# Single-residue changes in a minibinder against a Prevotellaceae pyrophosphokinase

The target is 2-amino-4-hydroxy-6-hydroxymethyldihydropteridine pyrophosphokinase from Prevotellaceae.

Target sequence: MDSKRVILALGTNVNQERNMKQVMRLLADTWPDMKFTTPKWTQPIGMASDLFYNCLAYTKVEETLEDFTEKVKNMERICGDTRAERSLNRIQMDIDILLYGDNKLHIDDWQRDYVQELMKEIEVIKH

Starting binder: MKIKLTKKEIKEVKEFLISLDEIHNKVIDFMDRNGIKSLDVLMEFVDPASKPQDFLLDLLEQNQ

In silico complex, binder last:
């Protein structure tokens, strides 16, 4: 099985610094080579809530997309993401897969200002 | 099963959901402090712990 490049978008609008630290630890414990951009405070889009704290994470993984997605969804739930919390516009942790191998996912998210800004950190490191 | 709730009871169910979220976070923090990092082990708590939350949220949705 060939390794696949992945890029994750991380976001939280409650207990933001604590929740970001928690997910970073879960990600790094599961994939030791996981790297993170500088986190950024952003305005919420499409909901009435507190500010978002956003970060991109990237590494190479051996999992299939299905297995990788399952692990990521479990990490969201471990961080306290529930149907109830989301219904209250409380995002304890949201993890979106932006890239898996050559497949771009969540295409609308790639156009967000913070994603484009933080992608520059990833491109500089790779160069 | 449909259960009709008063406005006061709807408020109580919302408070129960908040308390369950707080307990969830405390248990996860406790497991982390004690070096329990395996996703499979953490999900052994998270999966069954979500069932009371799902039940209570379904009650709220029935009473919209």
């Amino acid at each position: 099985m060939d390794s696949k490049r992945v890029i994750l978008a991380l976001g939280t609008n409650v207990n933001q610094e604590r929740n970001m630290k928690q997910v970073m630890r879960l990600l790094a414990d599961t994939w030791p080579d996981m790297k993170f951009t500088t986190p950024k405070w952003t305005q919420p889009i499409g909901m009435a809530s507190d500010l978002f704290y956003n970060c991109l994470a990237y590494t190479k993984v051996e999992e299939t997309l299905e297995d990788f997605t399952e692990k990521v969804k479990n990490m969201e739930r471990i961080c306290g993401d529930t149907r109830a919390e989301r219904s209250l516009n409380r995002i304890q942790m949201d993890i979106d897969i932006l890239l898996y191998g050559d497949n771009k996912l969540h295409i609308d998210d790639w156009q967000r200002d913070y994603v484009q800004e933080l992608m520059k950190e990833i491109e500089v490191i790779k160069h | 099963m449909k259960i009709k709730l008063t406005k006061k009871e709807i408020k109580e169910v919302k408070e129960f959901l908040i308390s369950l979220d707080e307990i969830h976070n405390k248990v996860i923090d406790f497991m982390d402090r004690n070096g329990i990092k395996s996703l499979d082990v953490l999900m052994e708590f998270v999966d069954p712990a979500s069932k009371p939350q799902d039940f209570l949220l379904d009650l709220l949705e029935q009473n919209q």

Every structure and binding outcome described here comes from computation, and none from experiment.

## Step 1: p.Asp54Glu

The binder bearing p.Asp54Glu is predicted to underperform the template, meaning the best design so far (here, the starting binder). In binder helix 2, Asp54 forms a salt bridge with target Arg83, whereas the variant cannot be placed reliably on the target. Glutamate keeps the charge, so its extra length is the probable cause. Asp54 stays.

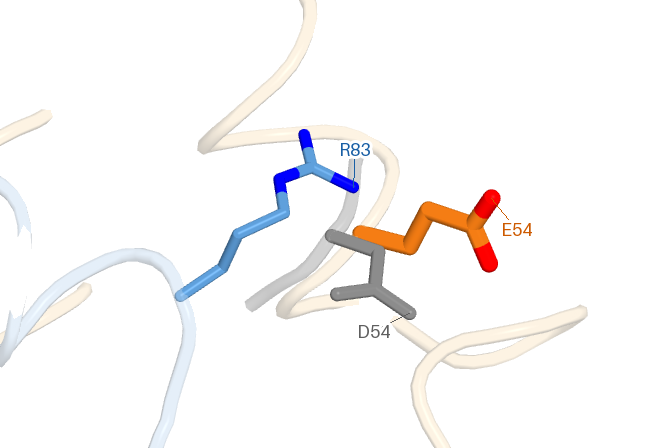
The p.Asp54Glu variant laid onto the template's pose, with the old side chain gray, the new one orange and target Arg83 blue. Only one of the repeated predictions is pictured each time, with dashes for its possible hydrogen bonds; only those that persist from model to model count as bonds in the text.

## Step 2: p.His24Thr

Modelling the binding of p.His24Thr shows a loss relative to the template. His24, in binder helix 1, hydrogen-bonds to the backbone of target Arg77 and Ile78 and rests against Gly80. The variant has no dependable binding mode, perhaps because threonine is too short to reach that backbone. His24 is retained.

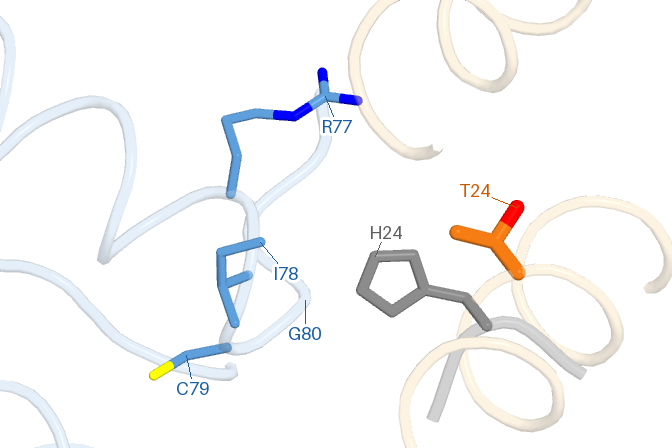
The p.His24Thr change beside target Arg77, Ile78, Cys79 and Gly80.

## Step 3: p.Leu42Asp

The model indicates that p.Leu42Asp weakens the interface. Leu42, in binder helix 2, lies against target Ile78, and with aspartate the arrangement of the complex becomes uncertain. A carboxylate is presumably costly to bury against this nonpolar side chain. The template is unchanged.

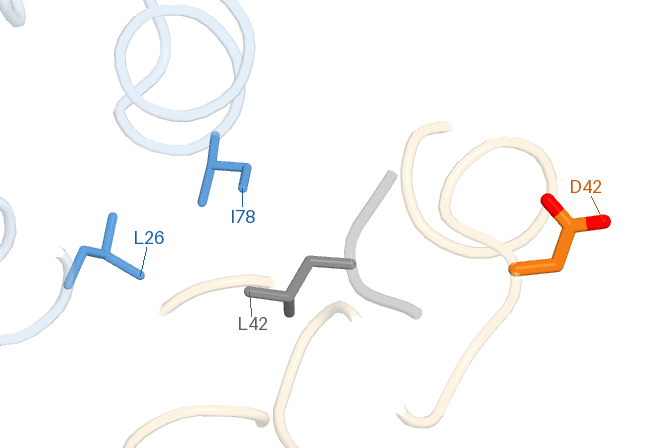
The p.Leu42Asp variant overlaid on the template's pose, with target Leu26 and Ile78.

## Step 4: p.Glu61Thr

The computed interface for p.Glu61Thr is worse than that of the template. Glu61, late in binder helix 2, joins Asp54 and Asp58 in pairing with target Arg83. Short, neutral threonine could not supply that salt bridge, although the variant's placement is too uncertain to show its contacts. Glu61 is kept.

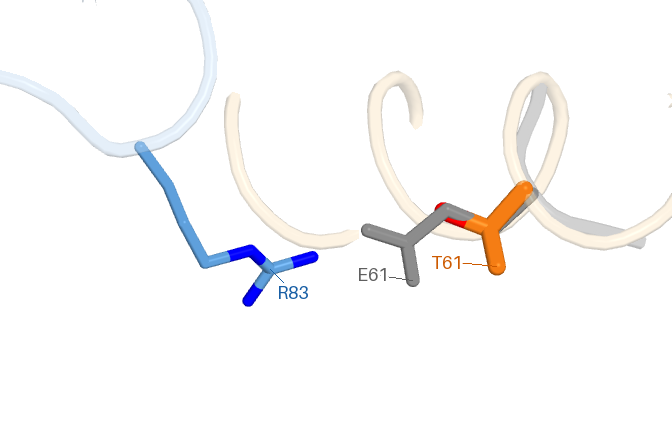
The p.Glu61Thr variant superposed on the template's pose, with target Arg83.

## Step 5: p.Asp29Gln

Taken alone, p.Asp29Gln is predicted to leave binding about as tight as the template's. Binder Asp29, in helix 1, forms a salt bridge with target Arg18, which glutamine only grazes. This ion pair therefore seems to contribute little. The change is not carried forward.

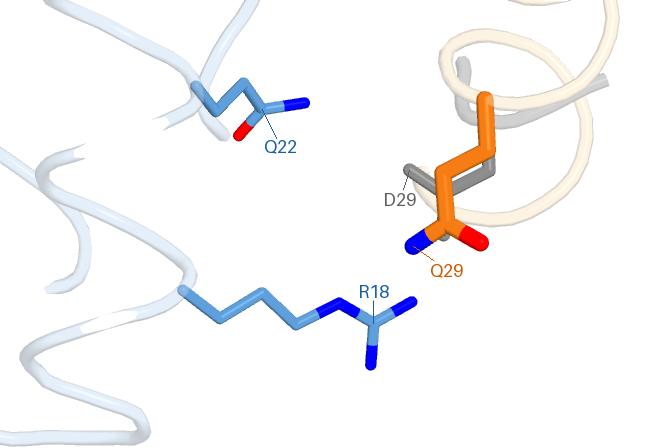
The binder's p.Asp29Gln change near target Arg18 and Gln22.

## Step 6: p.Leu39Phe

With p.Leu39Phe, the binder is expected to bind less strongly. Leu39, early in binder helix 2, sits against target Lys71 and Met75, while the variant yields no trustworthy complex. Phenylalanine is also hydrophobic, which suggests that size or shape matters here. Leu39 remains.

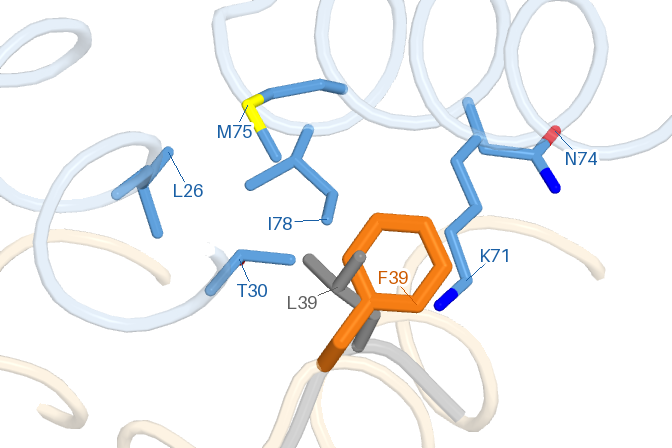
The p.Leu39Phe change among target residues including Leu26, Lys71 and Met75.

## Step 7: p.Ser50Glu

The binder bearing p.Ser50Glu is predicted to outperform the template by a wide margin. Ser50, in binder helix 2, hydrogen-bonds to target Arg77, whereas Glu50 forms a salt bridge with it and also touches target Thr82. Binder Gln53 gains a hydrogen bond and packing with Thr82, and binder Leu57 meets target Ser87. The longer, charged side chain plausibly complements the arginine better and helps seat this stretch of helix. This variant becomes the template.

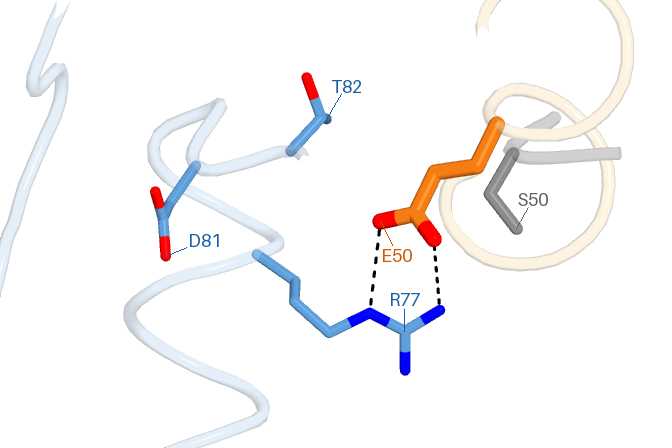
The p.Ser50Glu change with target Arg77, Asp81 and Thr82.

## Step 8: p.Asp29Trp

For p.Asp29Trp, the predicted result is a loss of binding relative to the new template. The salt bridge from binder Asp29 to target Arg18 gives way to packing against that arginine. Binder Lys37 gains packing with the target's own Asp29, but binder Gln53 loses its hold on target Thr82. Since glutamine is tolerated here, aromatic bulk is a likelier cause than the missing charge. The change is dropped.

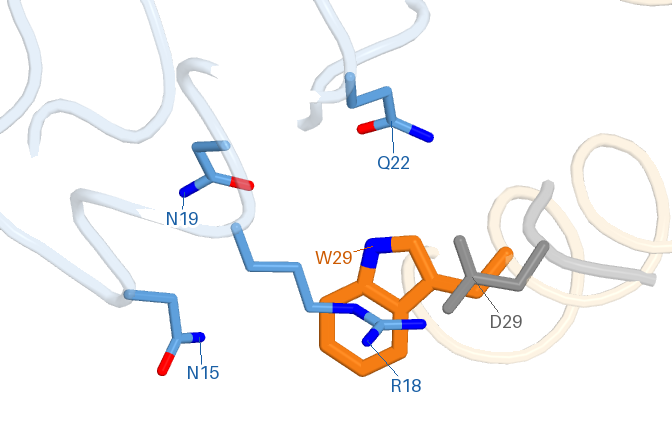
The binder's p.Asp29Trp change beside target Asn15, Arg18, Asn19 and Gln22.

## Step 9: p.Asp29Phe

According to the model, p.Asp29Phe greatly weakens the interface. Phenylalanine likewise leans on target Arg18 in place of the salt bridge. Binder Asp21 also loses a hydrogen bond to target Gln92, and binder Met43 loses contact with target Arg77. An aromatic ring again seems ill suited to this polar site, though the contacts do not clearly explain why phenylalanine fares worse than tryptophan. The template stands.

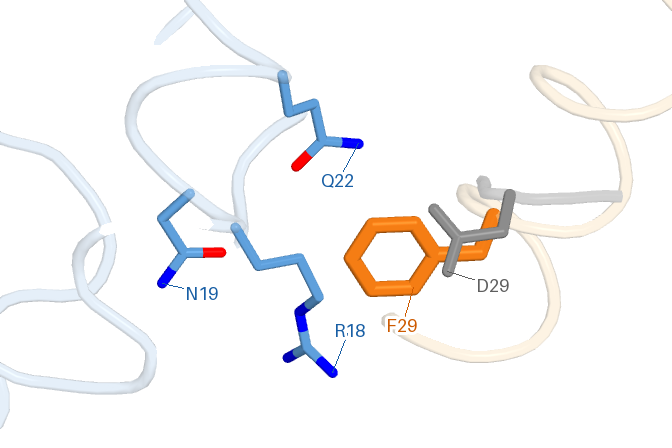
The binder's p.Asp29Phe change with target Arg18, Asn19 and Gln22.

## Step 10: p.Leu39Asp

The predicted interface for p.Leu39Asp is far worse than the template's. Where leucine lies against target Lys71 and Met75, aspartate finds no lasting partner. Lys37, in the binder's loop, loses its salt bridge to target Asp29, and contact with target Asn74 shifts from binder Met43 to Leu42. Together with step 6, this suggests a need for a medium-sized nonpolar side chain. Leu39 is kept.

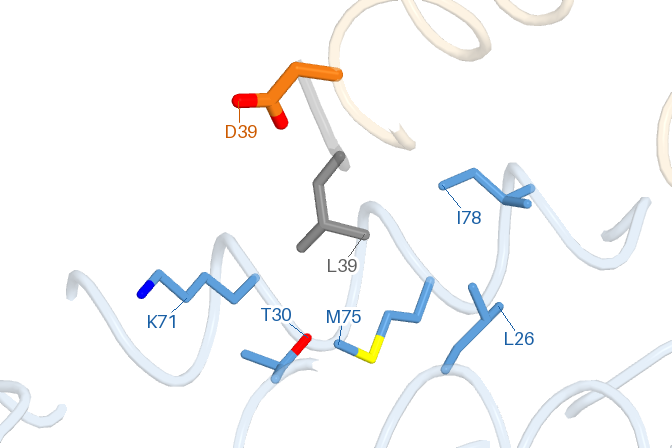
The p.Leu39Asp change among target Leu26, Thr30, Lys71, Met75 and Ile78.

## Step 11: p.Asp54Thr

On its own, p.Asp54Thr is predicted to make binding less tight than the template's. Threonine only brushes target Arg83, so the salt bridge disappears. Binder Gln53 and Leu57 also lose packing with target Thr82 and Ser87, respectively, suggesting that the ion pair steadies its neighbours. The change is not adopted.

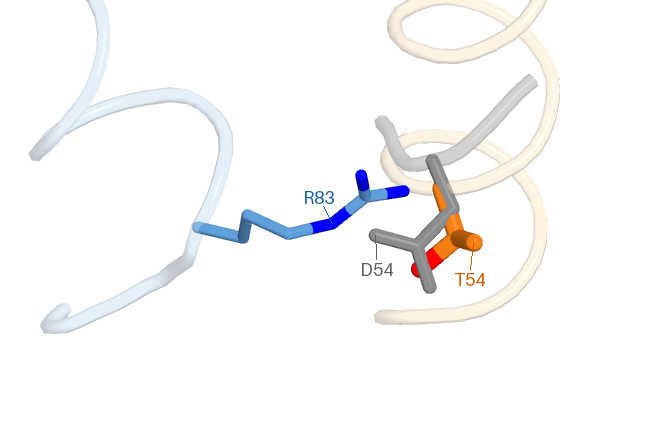
The p.Asp54Thr change next to target Arg83.

## Step 12: p.Asp54Gln

If the binder carries p.Asp54Gln, it is expected to bind much less strongly. Glutamine makes only marginal contact with target Arg83, and the salt bridges from binder positions 54 and 58 are both lost. With glutamate, threonine and glutamine all falling short, the site appears to need both the charge and the short reach of aspartate, which stays.

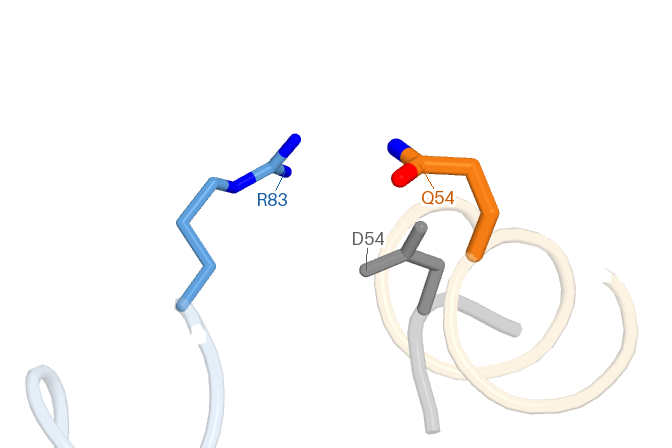
The p.Asp54Gln change alongside target Arg83.

## Step 13: p.Leu42Val

The binder bearing p.Leu42Val falls far below the template in the predictions. Leu42 contacts target Ile78, but the variant has no reliable bound position. Valine is nonpolar yet shorter, and its β-branching suits helices less well. Alongside step 3, this implies that leucine's shape matters as well as its hydrophobicity. Leu42 is retained.

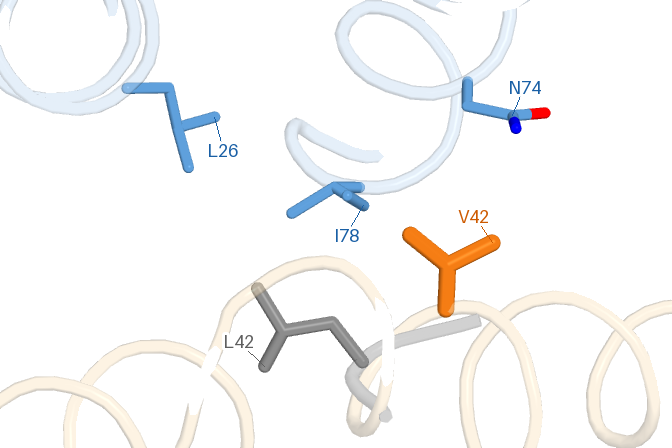
The p.Leu42Val variant laid onto the template's pose, with target Leu26, Asn74 and Ile78.

## Step 14: p.Met43Asn

Modelled binding of p.Met43Asn shows a large loss relative to the template. Met43, in binder helix 2, stretches across target Asn74, Arg77 and Ile78, while the variant's placement is unresolved. Short, polar asparagine probably cannot cover the same surface. Met43 stays.

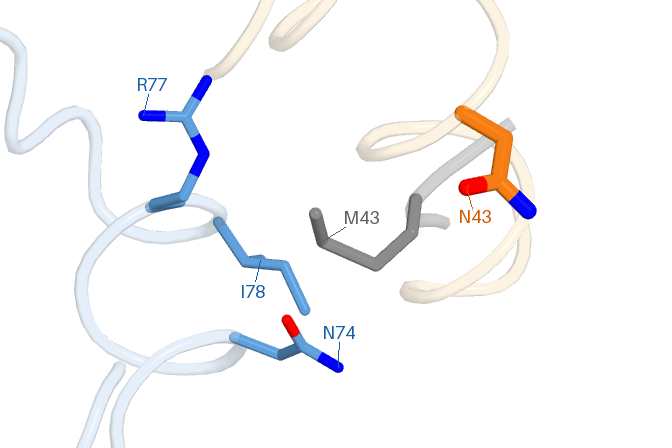
The p.Met43Asn change with target Asn74, Arg77 and Ile78.

## Step 15: p.Asp32Met

The model indicates that p.Asp32Met strengthens the interface. Asp32, in binder helix 1, forms a salt bridge with target Arg25 but lies close to the like charge of target Asp29. Methionine keeps the packing against Arg25, makes a backbone hydrogen bond with it and reaches target Leu26. Binder Leu17, Lys37 and Leu39 gain packing with target Leu88, Asp29 and Leu26, respectively.

Less repulsion and more nonpolar contact apparently outweigh the loss of both this salt bridge and the one from binder Asp29 to target Arg18. The variant, which retains Glu50, becomes the template.

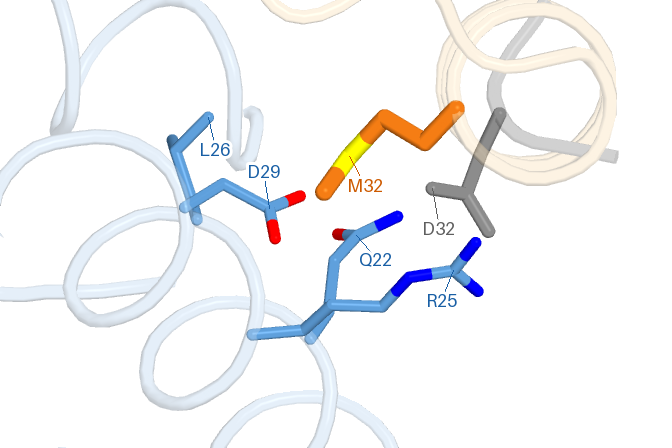
The p.Asp32Met change beside target Gln22, Arg25, Leu26 and Asp29.

## Step 16: p.Asp21Gln

The computed interface for p.Asp21Gln is better than that of the template. Asp21, in binder helix 1, has a salt bridge to target Arg90 and a hydrogen bond to Gln92, but sits against negatively charged Glu85. Glutamine exchanges those bonds for hydrogen bonds to target Thr82 and the Gly80 backbone while still touching Glu85. A neutral amide probably suits this acidic neighbour better.

Binder Asp29 regains its salt bridge to target Arg18, and binder Met32 reaches target Gln22. Binder Leu17 moves from target Leu88 to Ala84, and binder Glu50 no longer touches Thr82. The change is kept.

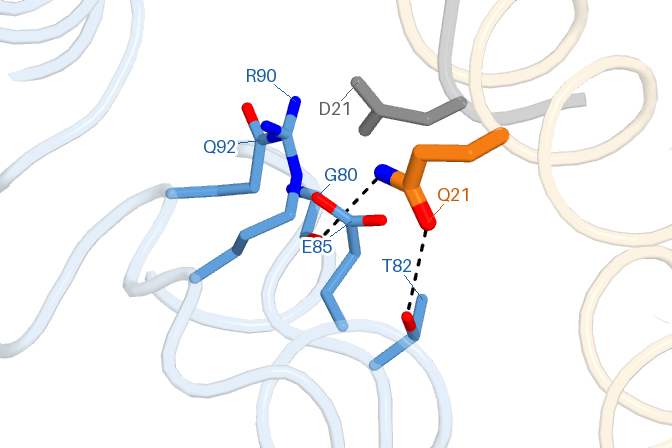
The p.Asp21Gln change with target Gly80, Thr82, Glu85, Arg90 and Gln92.

## The design carrying p.Asp21Gln, p.Asp32Met and p.Ser50Glu

The best design of the series combines these three changes. Its interface is modelled with confidence, and its predicted binding is far better than the starting binder's.

Final binder: MKIKLTKKEIKEVKEFLISLQEIHNKVIDFMMRNGIKSLDVLMEFVDPAEKPQDFLLDLLEQNQ

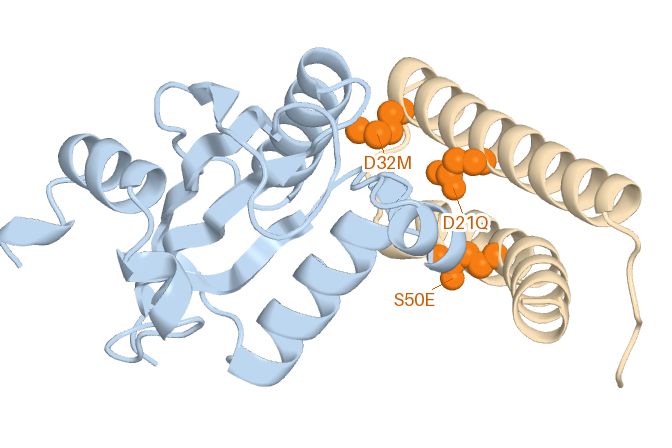
The whole final complex, with the target pale blue, the binder pale orange and the side chains of Gln21, Met32 and Glu50 as orange spheres.

## What the target wants from a binder

The predictions favor acidic residues on binder helix 2 facing the target's arginines: Asp47 and Glu50 at Arg77, and Asp54, Asp58 and Glu61 at Arg83. Glutamate is strongly preferred to serine at position 50, while position 54 does best with aspartate. They also favor a nonpolar core, with binder Leu39 against target Leu26, Lys71 and Met75, and binder Leu42 and Met43 on target Ile78. Binder Ile28 and Val46 share that surface but, like Asp47 and Asp58, are untested.

On binder helix 1, the preferred residues are histidine at 24 to bond with the target backbone, and glutamine at 21 and methionine at 32, both uncharged beside target carboxylates. Not every salt bridge needs preserving, as positions 21, 29 and 32 show. The predictions argue against aromatic rings at binder positions 29 and 39, aspartate or asparagine in the nonpolar core, valine at 42, threonine at 24, and removing the charge at 54 or 61.